User: What chemical problem does this site on acyl carrier protein pose for a binder?

Reply: It mixes exposed hydrophobic side chains with many acidic ones and a couple of arginines. A binder has to cover the greasy surface while accommodating charges of both signs around it. The effects discussed here, like the structures, come from a prediction model and may not hold for real binding.

User: Here is the target: MPETIEERVLKVIAKTQRIPVETVTPQSSFEELGIDSMDSINILFDLESEFEVEIDDEQARHIRYVHEMIAGVTKLLEAKEKASQES

And here is the starting design, a 94-residue minibinder: PSAIERALEKLLARFDEETAERLRPVLREIIEEYREIVRRYDLTEDEKEDLRKAIAEKYAPELKEGLNEKQTFKLLRNTMRLMLLVDEEVAREQ

A model of the two together, with the target as the first chain:
């Protein structure tokens, strides 16, 4: 049974921050998880590696909640899948 | 020129000449400091991540001088990307 995009994003954040995955929810804020700006940059690199996508700097700069990362990755993967189906 | 030097000059091209000339030696110092440590020590991926963050934090006040928040985020993200390119360089040597 494949993991959802949400589950994979939560695991990446938890691994990068070295915190239990159960403490990371879509509703979690970066502030409440102790994620500073450098931490968020590392998470972005790990997400780009995990999903093989490029996350735009301007949109990434404004992210403050886990659900925003999930939404951004989901949108990029949906675009990637559509391009693949049309080939 | 190396992939790291090309990435460095591409990053600097986003700034005016005065800022670029200020940043160039700082970014080169960051790259060299990181390269020397990762070549000398057999660091885990977690240790390299911690080191990249620590180096970025050490130089952040000097890097941020005269920059707005948007420029600062972009510069810091690309500074860390330059260190990731060093990881690739060192990996190829091994």
């Amino acid at each position: 049974m494949p993991e959802t995009i949400e589950e994979r994003v939560l695991k990446v954040i938890a691994k990068t921050q070295r915190i239990p995955v159960e403490t990371v929810t879509p509703q979690s804020s970066f502030e409440e998880l102790g994620i500073d700006s450098m931490d968020s940059i590392n998470i972005l690199f790990d997400l780009e590696s995990e999903f093989e996508v490029e996350i735009d700097d301007e949109q990434a700069r404004h992210i403050r909640y886990v659900h925003e990362m999930i939404a951004g990755v989901t949108k990029l993967l949906e675009a990637k899948e559509k391009a693949s189906q049309e080939s | 020129p190396s992939a790291i030097e090309r990435a460095l000059e591409k990053l600097l091209a986003r700034f005016d000449e005065e800022t670029a000339e200020r940043l160039r030696p700082v970014l080169r110092e960051i790259i060299e400091e990181y390269r020397e440590i990762v070549r000398r020590y057999d660091l885990t991926e977690d240790e390299k991540e911690d080191l990249r963050k620590a180096i970025a934090e050490k130089y952040a006040p000097e890097l941020k001088e005269g920059l707005n928040e948007k420029q600062t985020f972009k510069l810091l993200r690309n500074t860390m990307r330059l260190m990731l390119l060093v990881d690739e360089e060192v990996a190829r040597e091994q």

How do they meet?

Reply: The binder's helix 3 runs past the target's R18, D36, M38, D39 and N42. Its helix 4 lies over the target's I41 and F45 and reaches E48, D57, A60 and R61. Each round makes one binder mutation in the best design so far and is compared with that design.

User: What does F73R do, in helix 4?

Reply: It is predicted to bind worse. The binder's F73 rests against the target's I41, D57, A60 and R61. Arginine gives up those contacts and forms a salt bridge with the target's E54, with the binder in a different pose. The new charge pair apparently cannot replace the ring's packing.

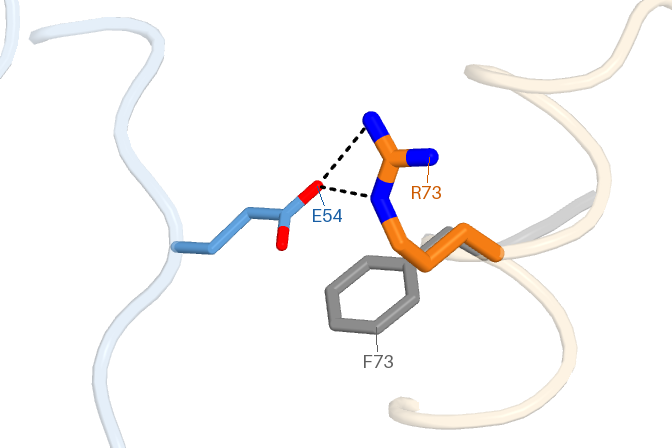
F73R near the target's E54, with the old side chain gray, the new one orange and target residues blue. These views use one predicted model apiece and draw its polar contacts as dashes; the text goes by what most predictions agree on, which may be fewer bonds.

User: And F73L?

Reply: Predicted affinity falls sharply, and the model finds no reliable placement for the binder. Leucine is hydrophobic but smaller and branched, so it may be unable to span the target surface from I41 to R61 as the flat ring does.

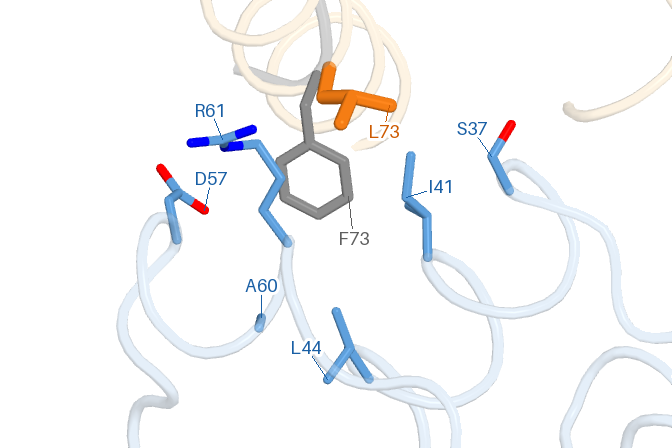
F73L with the target's I41, D57, A60 and R61.

User: What about A56E, in helix 3?

Reply: The design is much less likely to bind, by the model. The binder's A56 sits against the target's M38, and with glutamate there no convincing complex emerges. A longer, charged side chain probably fits poorly where a methyl group meets methionine.

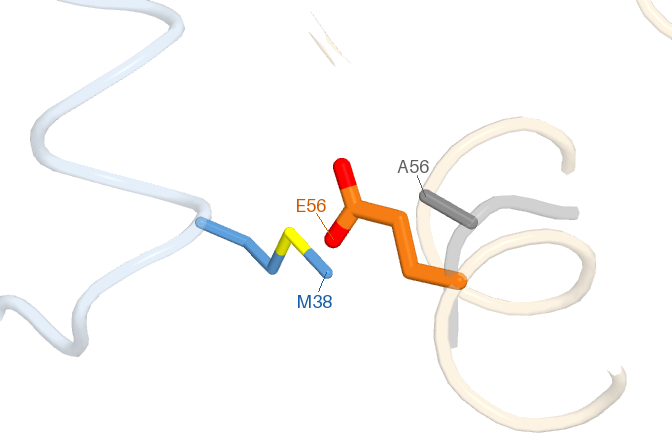
A56E beside the target's M38.

User: How does R77N fare?

Reply: It is expected to reduce affinity greatly. From helix 4, R77 lies against the target's I41 and F45, forms salt bridges with E48 and D57, and hydrogen-bonds to the backbone of I55. Asparagine has neither that reach nor that charge, which may be why the binder's placement becomes uncertain.

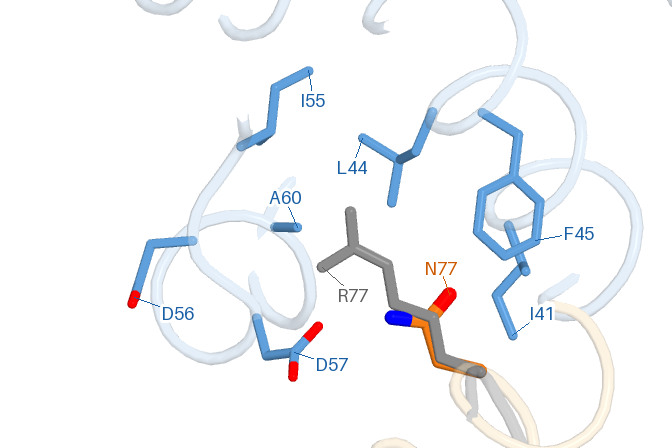
R77N with the target's I41, F45, I55 and D57.

User: What happens with K70A, also in helix 4?

Reply: Predicted affinity rises, and this becomes the best design so far. Both lysine and alanine touch the target's R61, so the contact itself does not explain the gain. One plausible reason is that alanine removes a positive charge beside that arginine, and it also suits a helix well.

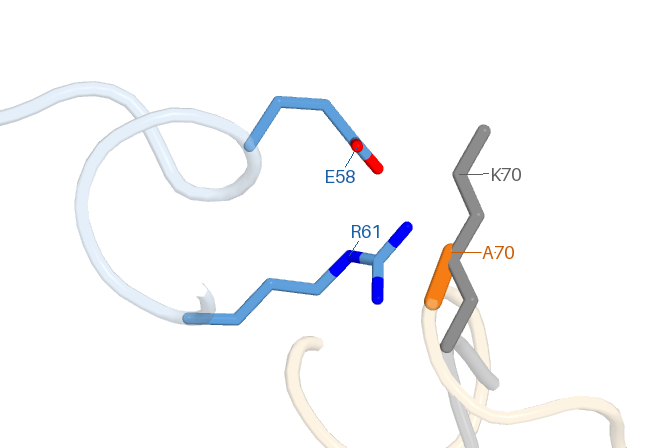
K70A near the target's E58 and R61.

User: With K70A in place, what does L84M do?

Reply: It is predicted to bind far worse. In helix 4, L84 leans on the target's F45, whereas methionine only grazes I41. The binder's M80 also loses F45, and its D46 loses a backbone hydrogen bond with the target's R18. The change in shape seems to unsettle the interface well beyond this position.

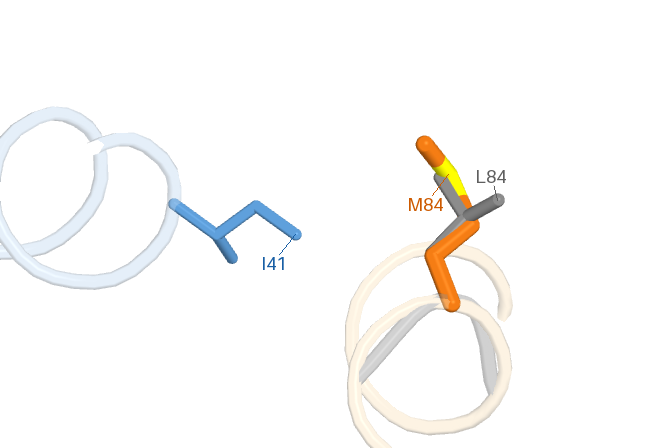
L84M with the target's I41.

User: What about F73L on this background?

Reply: Predicted affinity again drops steeply. The ring's contacts with the target's I41, D57, A60 and R61 give way to a complex the model cannot place with confidence. Alanine at binder position 70 does not make leucine an adequate substitute.

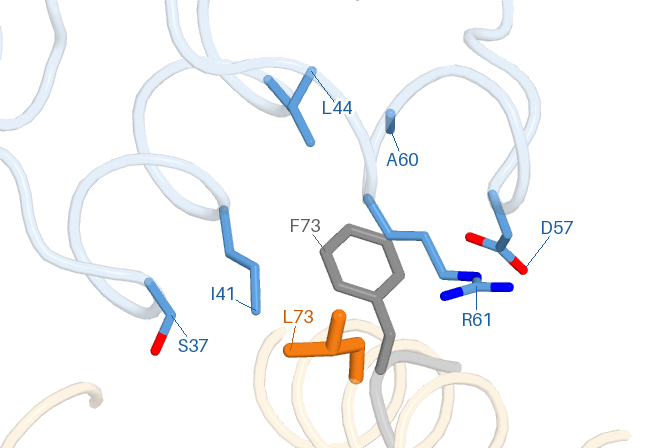
F73L among the target's I41, D57, A60 and R61.

User: And D46Q, in helix 3?

Reply: This is expected to reduce affinity. The binder's D46 touches the target's R18 and shares a backbone hydrogen bond with it. Glutamine still touches R18, but that bond disappears, as does the salt bridge from the binder's E49 to R18. A looser hold on the arginine may contribute, though the cause is uncertain.

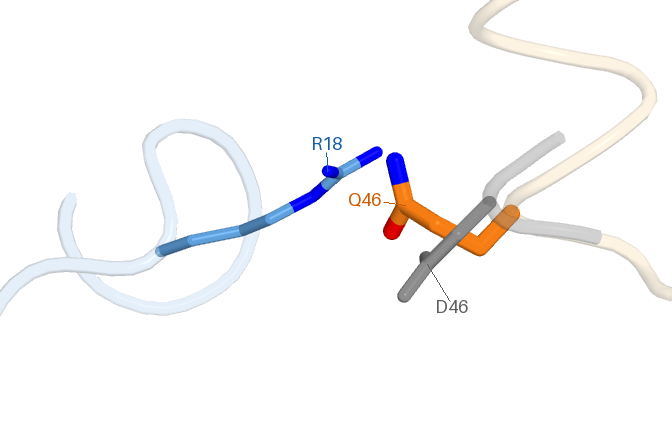
D46Q beside the target's R18.

User: What does F73D give?

Reply: A design far less likely to bind, by the model, with no dependable pose. Aspartate removes the ring that covers the target's I41 and A60 and would bring a negative charge near its D57. Like the arginine and leucine results, this suggests the spot favors a broad aromatic surface.

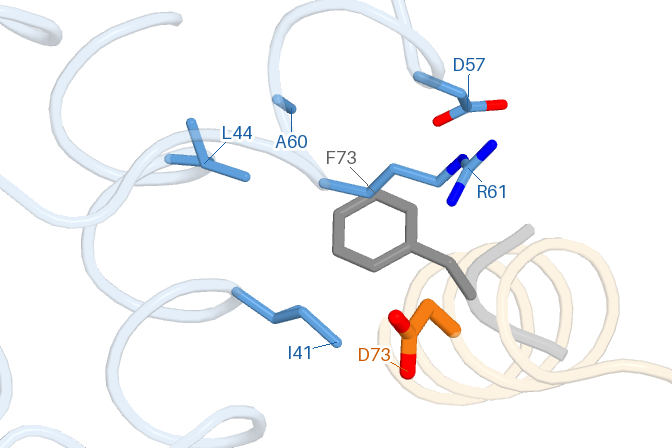
F73D with the target's I41, D57, A60 and R61.

User: How about A56Q?

Reply: It is predicted to bind much worse. Alanine's snug contact with the target's M38 is replaced by an arrangement too uncertain to interpret. Glutamine is neutral yet fares much as glutamate does, so size or polarity is a likelier problem than charge alone.

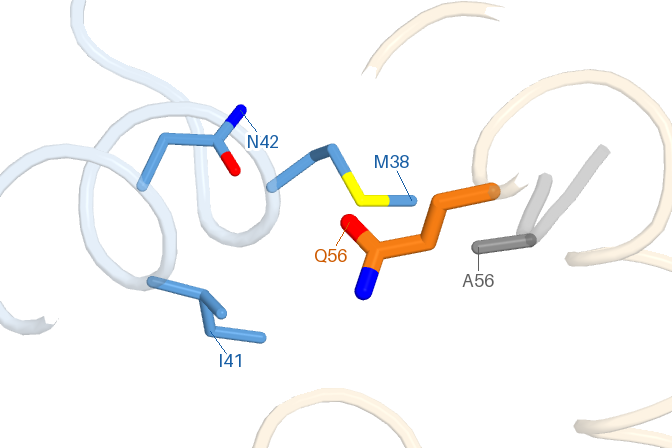
A56Q near the target's M38, I41 and N42.

User: What does E57Y do, next door in helix 3?

Reply: It is expected to enhance affinity greatly, and joins K70A in the best design so far. The binder's E57 touches the target's M38 but holds a negative charge close to its D36. Tyrosine hydrogen-bonds to D36 and lies against both residues, apparently turning a repulsion into an attraction. Elsewhere, the binder's K74 gains a salt bridge with the target's D57, while its R81 loses one with E48.

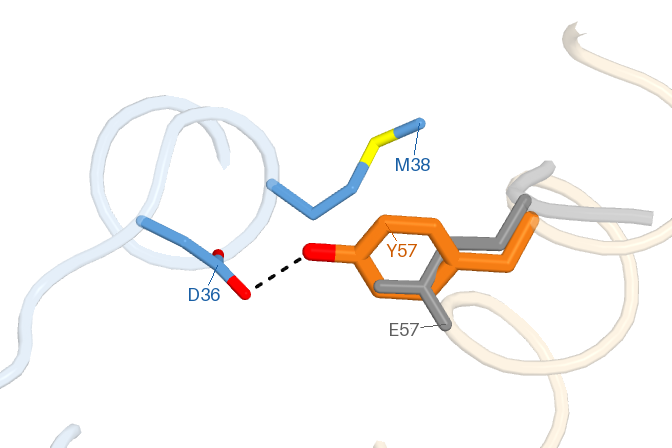
E57Y with the target's D36 and M38.

User: Building on that, what about D46F?

Reply: Predicted affinity is about unchanged, so the mutation is not kept. Phenylalanine lies against the target's R18 without aspartate's backbone hydrogen bond, and the binder's R81 regains its salt bridge with E48. Those changes may offset each other. The hydrogen bond looks dispensable here, so its loss alone may not explain D46Q.

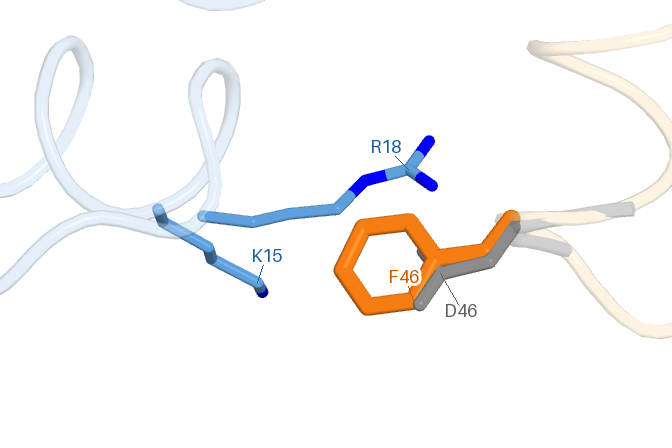
D46F near the target's K15 and R18.

User: And F73L, now that the binder has Y57?

Reply: It is still predicted to bind far worse. Without the ring against the target's I41, D57, A60 and R61, the model again settles on no trustworthy pose. The gain on helix 3 does not appear to compensate for this loss on helix 4.

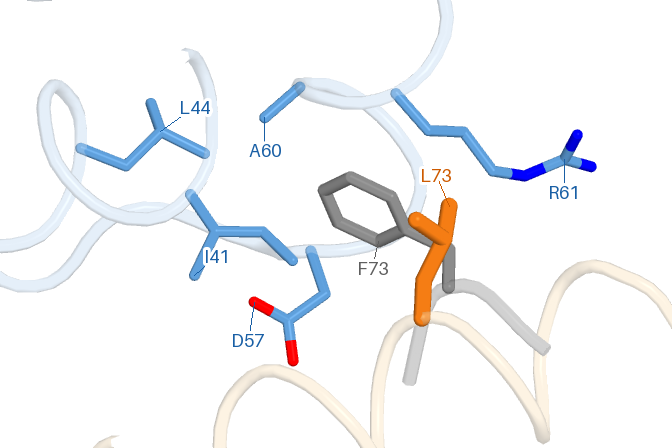
F73L alongside the target's I41, D57, A60 and R61.

User: What is the effect of R81V, in helix 4?

Reply: Predicted affinity falls a long way. R81 lies against the target's F45, within reach of E48, and with valine the binding mode is unresolved. Since the E48 salt bridge comes and goes among well-placed designs, the likelier causes are valine's short reach toward F45 and its poor fit in helices.

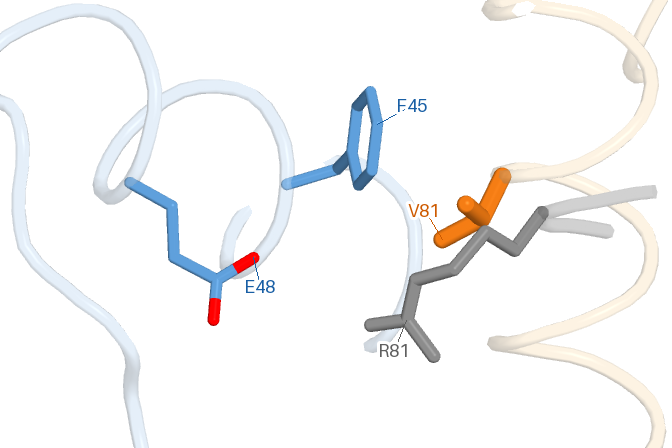
R81V with the target's F45 and E48.

User: What about E49S, in helix 3?

Reply: The design is about as likely to bind, by the model, and glutamate stays. The binder's E49 forms a salt bridge with the target's R18 and touches N42, but also sits near the target's own D46. Serine only brushes R18 and N42. Lost attraction and relieved repulsion may roughly cancel.

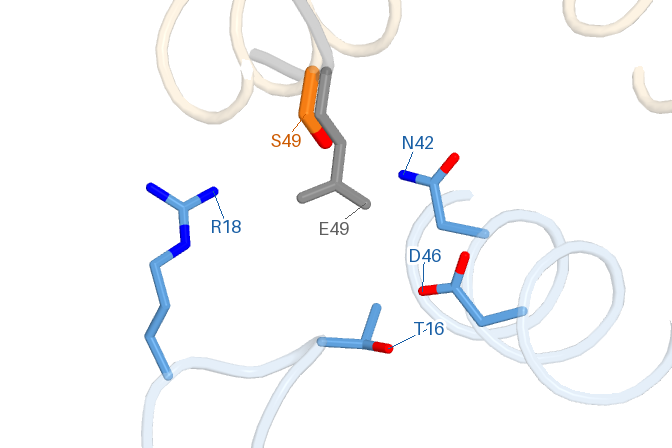
E49S among the target's T16, R18, N42 and D46.

User: And E49Q?

Reply: It is predicted to bind better, and is carried forward with K70A and E57Y. Glutamine trades the salt bridge with the target's R18 for a hydrogen bond to the backbone of T16, and keeps the contact with N42. Serine also removes the charge near the target's D46, so glutamine's advantage probably lies in its reach and its amide.

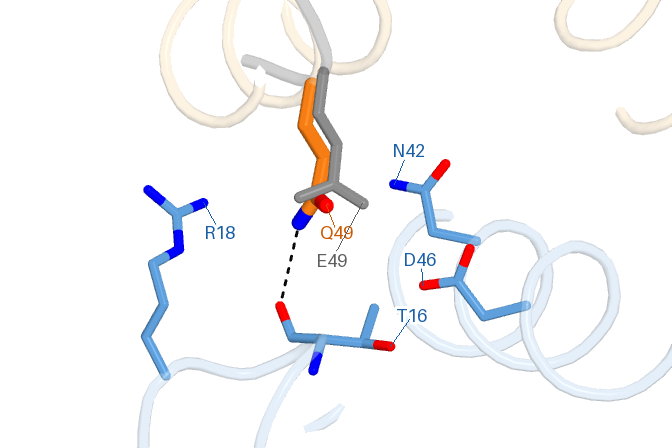
E49Q among the target's T16, R18, N42 and D46.

User: How does L84E fare?

Reply: It is expected to reduce affinity. Glutamate still touches the target's F45, so the contacts alone do not explain the drop. A carboxylate is probably a poorer partner than leucine for an aromatic face. Methionine's result suggests that shape matters here as well as hydrophobicity.

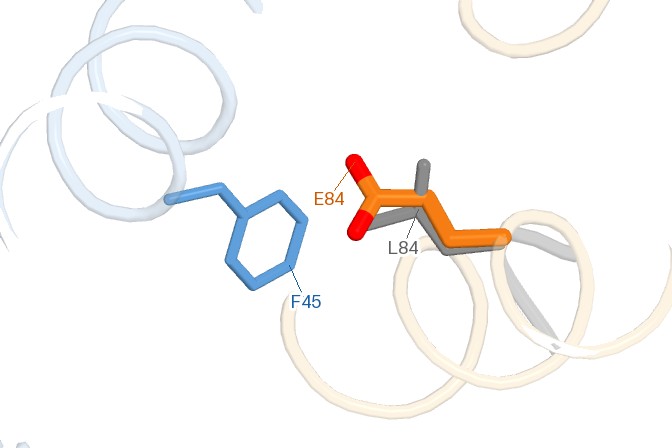
L84E beside the target's F45.

User: What does L43M do?

Reply: Predicted affinity stays about level, and leucine is retained. This binder position lies in a loop, and neither side chain makes a lasting contact with the target, which fits the lack of an effect.

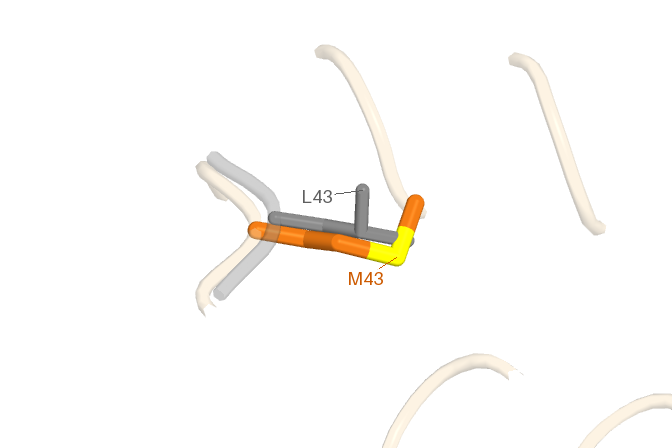
L43M, with no target residue close enough to be drawn.

User: Which design comes out best overall?

Reply: The one with E49Q+E57Y+K70A. It is predicted to bind far better than the starting design, and the model is confident in its interface.

Its sequence is: PSAIERALEKLLARFDEETAERLRPVLREIIEEYREIVRRYDLTEDEKQDLRKAIAYKYAPELKEGLNEAQTFKLLRNTMRLMLLVDEEVAREQ

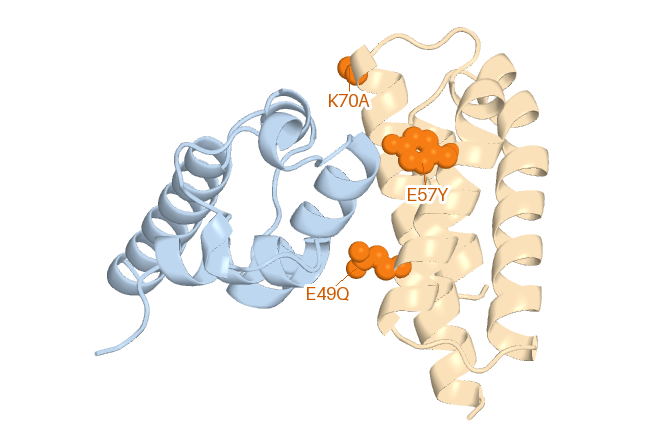
The whole final complex, with the target pale blue, the binder pale orange and the side chains that differ from the start as orange spheres.

User: So what does this target want from a binder?

Reply: On binder helix 4, the predictions favor aromatic F73 over the target's I41 and A60, and a long, positive R77 that crosses I41 and F45 to reach E48 and D57. The target's F45 is best served by a long side chain at binder position 81 and leucine at 84. Beside the target's R61, alanine is preferred to lysine at position 70.

On helix 3, they favor a small A56 against the target's M38, tyrosine at 57 to cover M38 and hydrogen-bond to D36, and neutral Q49 reaching the backbone of T16. Binder position 46, by the target's R18, accepts aspartate or phenylalanine, while glutamine fares worse. The binder's D50 pairs with R18, K53 pairs with D36 and D39, and L76 and M80 cover the hydrophobic patch, though none of these four is tested by mutation.

The predictions argue against removing the ring at binder position 73, shortening 77 or 81, putting long polar side chains at 56, or swapping leucine at 84 for methionine or glutamate. Near the target's charged residues, they favor replacing a like charge with a neutral side chain that still makes contact.